# Designing a minibinder against an LpdD-like protein

The target is an LpdD-like chaperone-like domain-containing protein from Eubacteriales, or possibly one domain of it. Its binding site is largely helical, mixing hydrophobic and charged side chains.

Target sequence: MITTTYGKDKYMIVIDALVTEQKGITLRITGGDSPHVGAVALAVPSLNAATGEKTCDVSLLTGPGHKDRFLAEKAADMICRQTGELVSATAGVHIDNATGSDLKVLIDNTVKAAELFLEKYLR

Starting 76-residue minibinder: MTITVRYNYEALGEDSLYDILFYARAAVENALDDMGLDPSDFEIEFEELPDEDYSGKLEDFFDQVYSDVIEFIESQ

In silico complex, binder last:
Amino acid sequence: MITTTYGKDKYMIVIDALVTEQKGITLRITGGDSPHVGAVALAVPSLNAATGEKTCDVSLLTGPGHKDRFLAEKAADMICRQTGELVSATAGVHIDNATGSDLKVLIDNTVKAAELFLEKYLR
Amino acid sequence: MTITVRYNYEALGEDSLYDILFYARAAVENALDDMGLDPSDFEIEFEELPDEDYSGKLEDFFDQVYSDVIEFIESQ
């Protein structure tokens, strides 16, 4: 299991990644004020029918008001695109009074933690 | 119901277009979440404006998108 962390205090993001040889990647994304499980994303490698280029199709299971869905979606998509692997991600991140800027900071920190994972995975 | 986000990629400049649109969608849905609405009841459209018609800046863009959604919904 590979664990990466980025950010400070209530904006800290932790990614725990389980890598199975040739069988995809499972992520658990935690952080914020009350860590929990709020959203699940599945990113599947695909081809863009219009361009023929590699992409990922992301499916998201969550209810309204679970802002951590963006973290699960972004991390799963990014890692899927960079690795070509099927990626399952759960996110449980809550922050009181999250504005658009607060949400962007959390997503950016998730991206940074995911980039740290990719540096380890792609070596 | 359709929410239109107007942008200009060259003017906003620092992120990839994919990231700009991802963060903009997140800002729209965050505003809908805060209003107690279900984002699945909405379509989000992105309209690129010509450079001469656009004056926004990246530093304010996502908060402006958030605020614009609230104002739009309140006007309905």

All structures and outcomes here come from computational prediction, with nothing measured in a laboratory.

Initially, binder helix 1 lies across the target's F70, L103 and I107, while helix 2 meets the target's S101 and K104. Each trial edits the parent sequence, meaning the best binder so far.

## Helix 1 and the preceding loop

Q: What does D15V do in the loop before helix 1?

A: It comes out ahead in the prediction and is kept. D15 only grazes the target's K104, and valine makes no lasting contact, so local contacts do not explain the gain. The effect may be indirect: binder Y18 now rests against target D77, binder F62 reaches target L103, and binder N30 hydrogen-bonds to the target's G100 backbone.

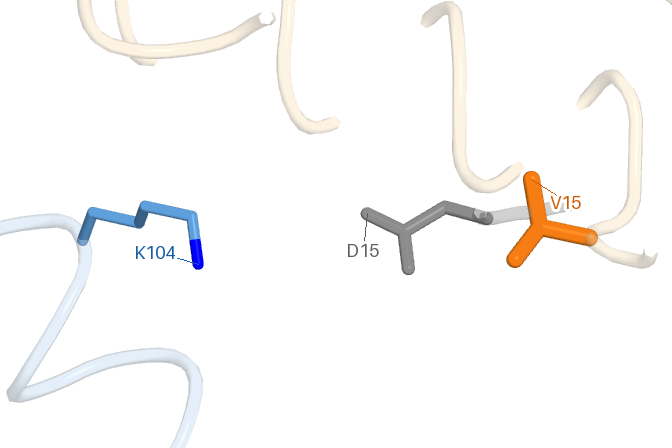
D15V is shown near target K104, with the old side chain gray, the new one orange and target residues blue. Each close-up shows one of several predicted models, with close polar atoms joined by dashes; the text follows the consensus of the predictions, so the two can differ.

Q: How does R25H, midway along helix 1, fare?

A: This edit is predicted to be deleterious and is dropped. Arginine lies against the target's F70 and forms a salt bridge with its E73. Histidine, shorter and usually uncharged, only brushes F70 and loses the bridge, which probably explains the decline.

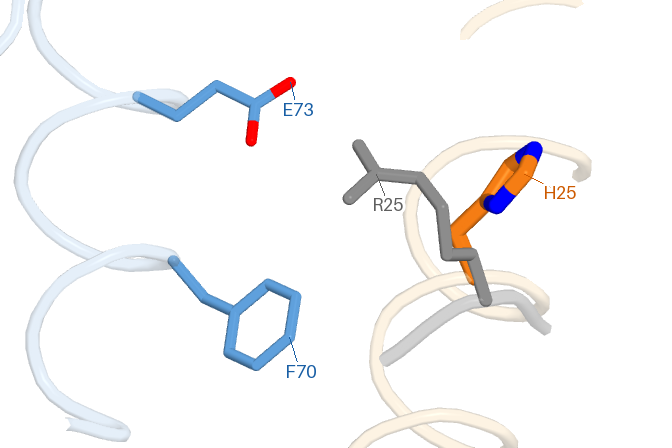
R25H is shown with target F70 and E73.

Q: What happens with N30D and D34G, toward the end of helix 1?

A: The pair comes out behind in the prediction and is discarded. At binder position 30, aspartate trades hydrogen bonds to the target's K67 and G100 backbone for a salt bridge with K67. Glycine removes the bridge from binder position 34 to that lysine and may loosen the helix. Either edit could be responsible.

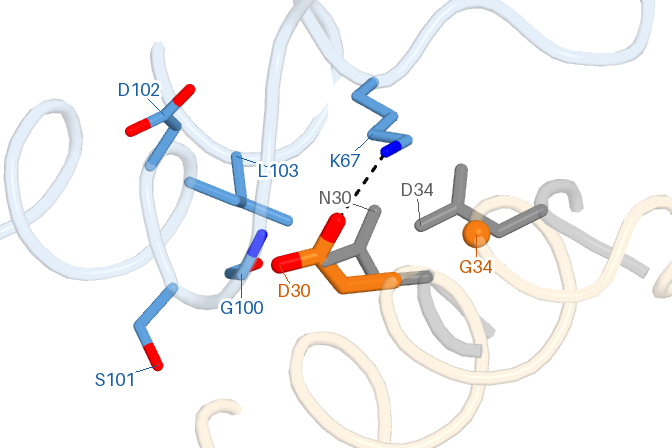
N30D and D34G are shown with target K67, G100 and L103.

## Around the target's L103 and F70

Q: What is the effect of F62Q on helix 2?

A: It is expected to reduce affinity sharply, so the parent sequence stands. Phenylalanine nestles against the target's L103 and K104, whereas glutamine holds no stable contact. A polar amide seems a poor substitute for a ring against leucine and the hydrocarbon stem of lysine.

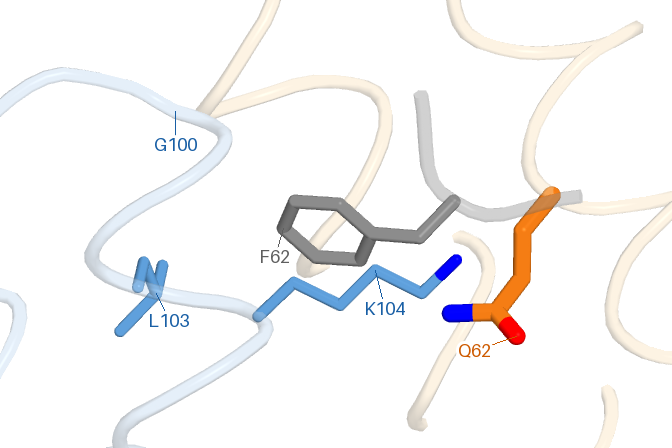
F62Q is shown with target G100, L103 and K104.

Q: How do A26G on helix 1 and E59R on helix 2 fare together?

A: They come out far behind in the prediction and are dropped. In the parent sequence, A26 touches target F70 and E59 skims target K104. The variant cannot be placed reliably, leaving its contacts unknown. Glycine may cost packing and helix stability, while arginine may repel the lysine.

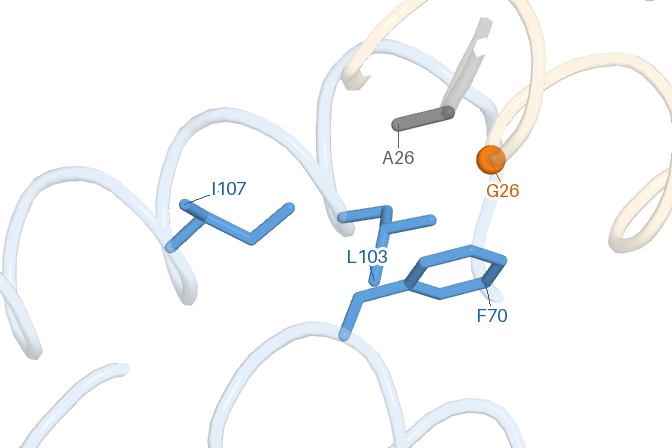
A26G is shown with target F70, L103 and I107.

Q: What about the helix 1 neighbours E29K and N30L?

A: Together they are predicted to be strongly deleterious, and neither is kept. Binder E29 normally pairs with target R69, and binder N30 hydrogen-bonds to target K67 and G100. No dependable binding arrangement emerges, but lysine could repel R69, and leucine's side chain cannot form hydrogen bonds.

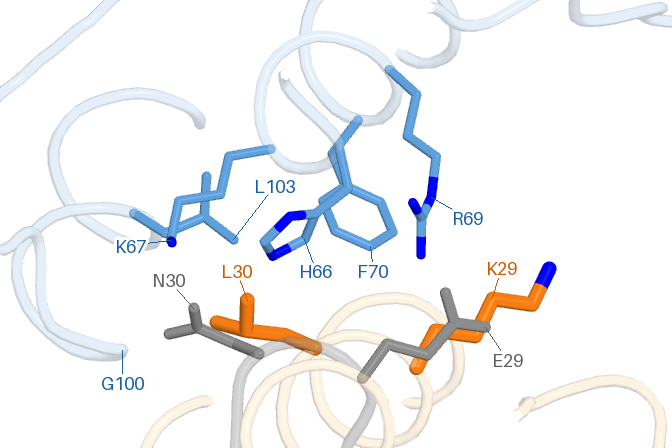
E29K and N30L are shown with target K67, R69, F70, G100 and L103.

## The early turns of helix 1

Q: What does Y18R do near the start of helix 1?

A: It is expected to enhance affinity and joins the parent sequence. Tyrosine simply rests against target D77. Arginine forms a salt bridge with it and hydrogen-bonds to the target's T55 and C56 backbone. These interactions apparently outweigh any repulsion from lying against the target's positively charged R81.

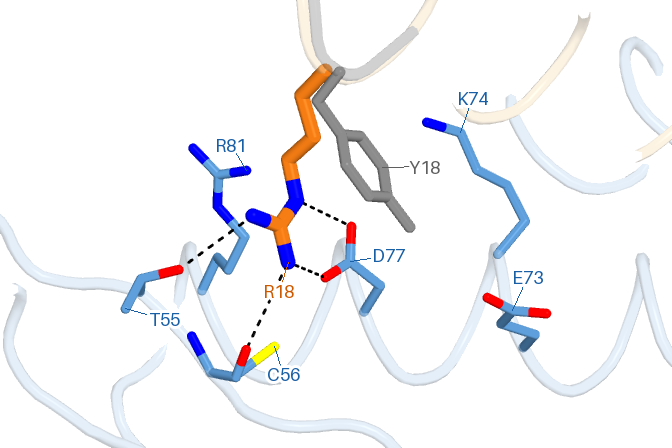
Y18R is shown with target T55, C56, D77 and R81.

Q: How does the binder respond to F22Q and Y23N, a turn further along?

A: It comes out far behind in the prediction, and both edits are rejected. Binder F22 sits among the target's F70, E73, K74 and I107, while binder Y23 touches target K104 and I107 and hydrogen-bonds to target D108. The variant's placement is uncertain. Small amides probably cannot replace this broad aromatic packing, though the trial does not separate the edits.

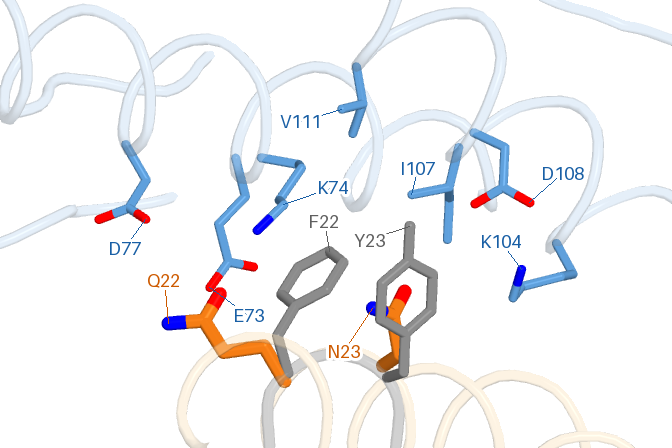
F22Q and Y23N are overlaid on the earlier design's pose, with target E73, K74, K104, I107 and D108.

## Both helices, from target R69 to K104

Q: What follows from E29L on helix 1 with E59Y on helix 2?

A: A large reduction in affinity is expected, so neither carries forward. Leucine keeps touching target F70 but loses the salt bridge to target R69. Tyrosine settles against target K104, which glutamate hardly reaches. The lost bridge is a plausible cause, but the bulky tyrosine could contribute.

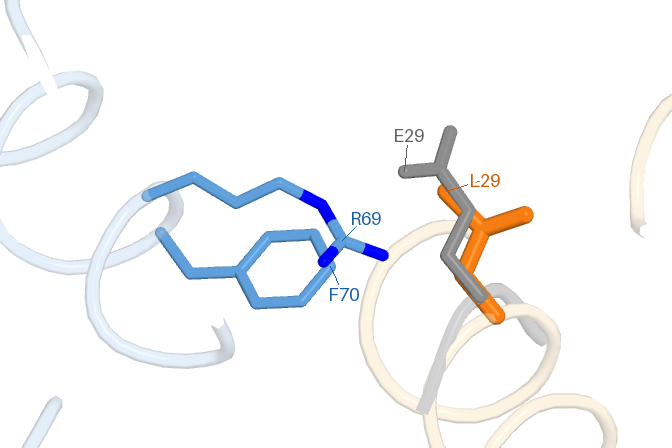
E29L is shown with target R69 and F70.

Q: How does Y23F on helix 1 fare with E59D on helix 2?

A: The pair is predicted to be beneficial, and both enter the parent sequence. Phenylalanine retains packing against target K104 and I107 while giving up the hydrogen bond to target D108. Aspartate gains a salt bridge with K104, despite approaching the like-charged D108. That bridge may help, but neither edit can be credited alone.

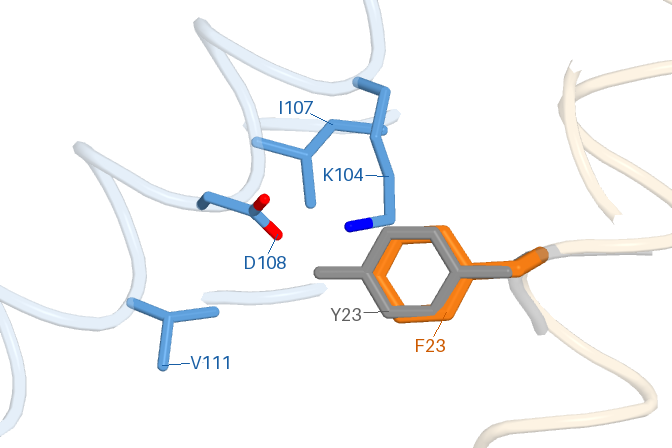
Y23F is shown with target K104, I107, D108 and V111.

Q: What happens when R25H accompanies L58P on helix 2?

A: The variant falls far behind in the prediction and is discarded. In the parent sequence, R25 pairs with target E73 and L58 leans on target K104. The new contacts cannot be assigned with confidence. R25H alone costs less in an earlier parent sequence, suggesting that proline adds damage by disrupting the helix.

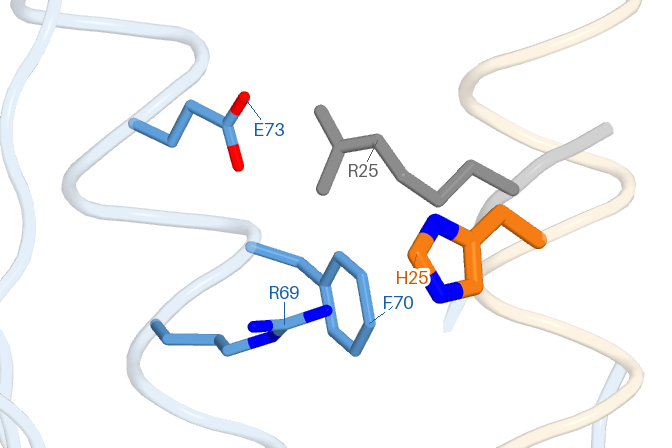
R25H is shown with target R69, F70 and E73.

## The middle of helix 1

Q: What does N30L do by itself?

A: It is predicted to be strongly deleterious and is dropped. Leucine preserves packing against target K67 and L103 but loses the hydrogen bonds to K67 and the target's G100 backbone. Binder D59 also loses its salt bridge. Asparagine's polar amide therefore seems to matter more than filling the space.

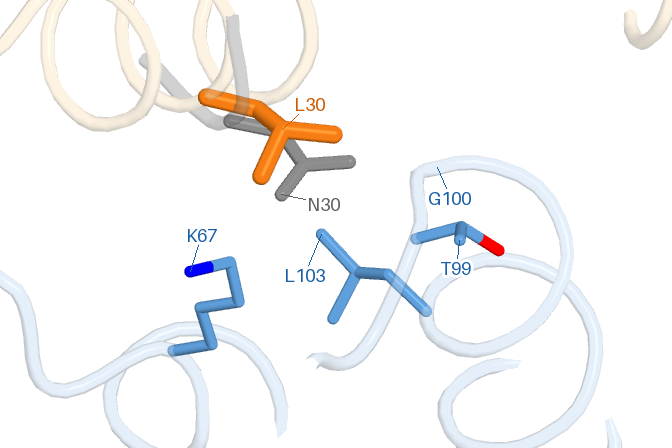
N30L is shown with target K67, T99, G100 and L103.

Q: How does A26V compare with the parent sequence?

A: Valine comes out behind in the prediction, so alanine stays. Alanine touches target F70, and valine additionally reaches target L103 and I107. However, binder N30 loses its bond to target G100, binder F62 leaves L103, and binder D63 loses its bond to target S101. The added bulk may wedge the surfaces apart.

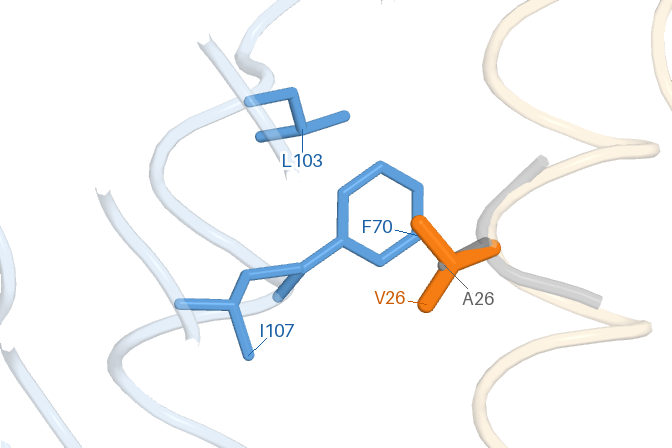
A26V is shown with target F70, L103 and I107.

## Helix 2 and the charged flanks of helix 1

Q: What is the effect of R18D on helix 1 with F62Y on helix 2?

A: They are expected to reduce affinity greatly and are not kept. Aspartate loses all of arginine's contacts and may be repelled by target D77. The ring at binder position 62 shifts from target L103 and K104 to target T99, G100 and L103. Binder N30 also loses its hydrogen bonds to the target.

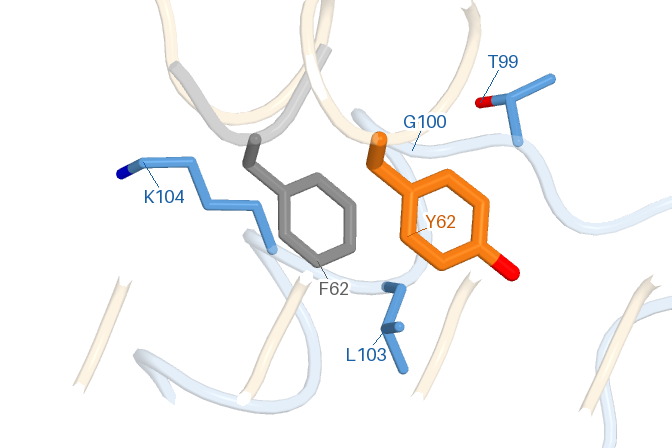
F62Y is shown with target T99, G100, L103 and K104.

Q: And F62Y alone?

A: It is predicted to be roughly neutral, and the parent sequence keeps phenylalanine. Tyrosine stays against target K104, exchanging contact with target L103 for a hydrogen bond to the target's G100 backbone. This tolerance suggests that the previous trial's loss stems from R18D, alone or in combination.

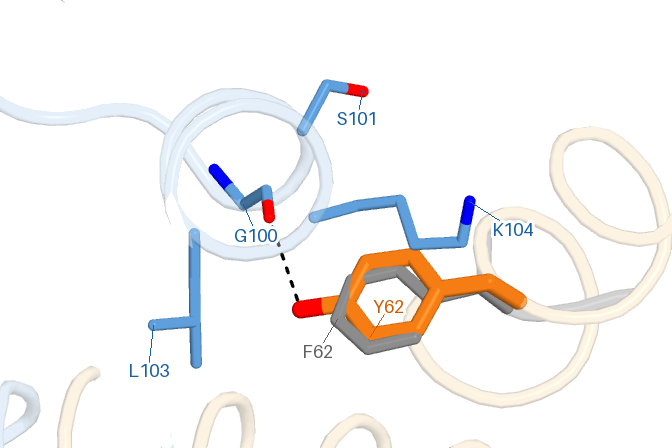
F62Y is shown with target G100, S101, L103 and K104.

Q: How do E29D on helix 1 and D63Y on helix 2 fare?

A: The prediction puts them far behind, and both are dropped. Aspartate preserves the contacts with target R69 and F70, although binder D33 loses its own bridge to R69. Tyrosine replaces a hydrogen bond to target S101 with packing against that serine and target K104. Either the shorter acid or the larger ring could disturb the fit.

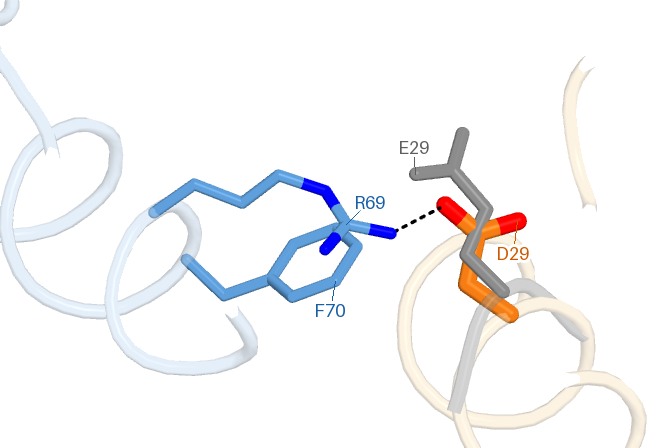
E29D is shown with target R69 and F70.

## The whole interface

The best design carries D15V, Y18R, Y23F and E59D. It comes out far ahead of the start in the prediction, with a confidently modelled interface.

Final sequence: MTITVRYNYEALGEVSLRDILFFARAAVENALDDMGLDPSDFEIEFEELPDEDYSGKLDDFFDQVYSDVIEFIESQ

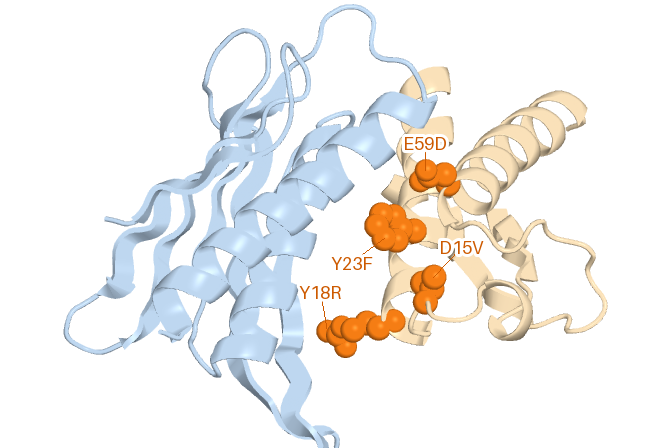
The final complex shows the target in pale blue, the binder in pale orange and side chains that differ from the start as orange spheres.

The predictions favor an aromatic centre: binder F22 and F23 over the surface around target F70 and I107, and phenylalanine or tyrosine at binder position 62 beside target K104. Nearby, they favor a small alanine at binder position 26 and a hydrogen-bonding asparagine at 30.

Around this centre, they favor complementary charges. Binder R18 and R25 face target D77 and E73, while binder acids at 29, 34 and 59 face target R69, K67 and K104. Binder D63 hydrogen-bonds to target S101, and valine at binder position 15 seems to help indirectly. Support for these acids and for positions 22 and 23 comes only from paired edits.

The predictions argue against replacing the rings with amides, removing or reversing paired charges, and probably placing glycine or proline in the helices. They also disfavor gaining packing at the expense of established hydrogen bonds.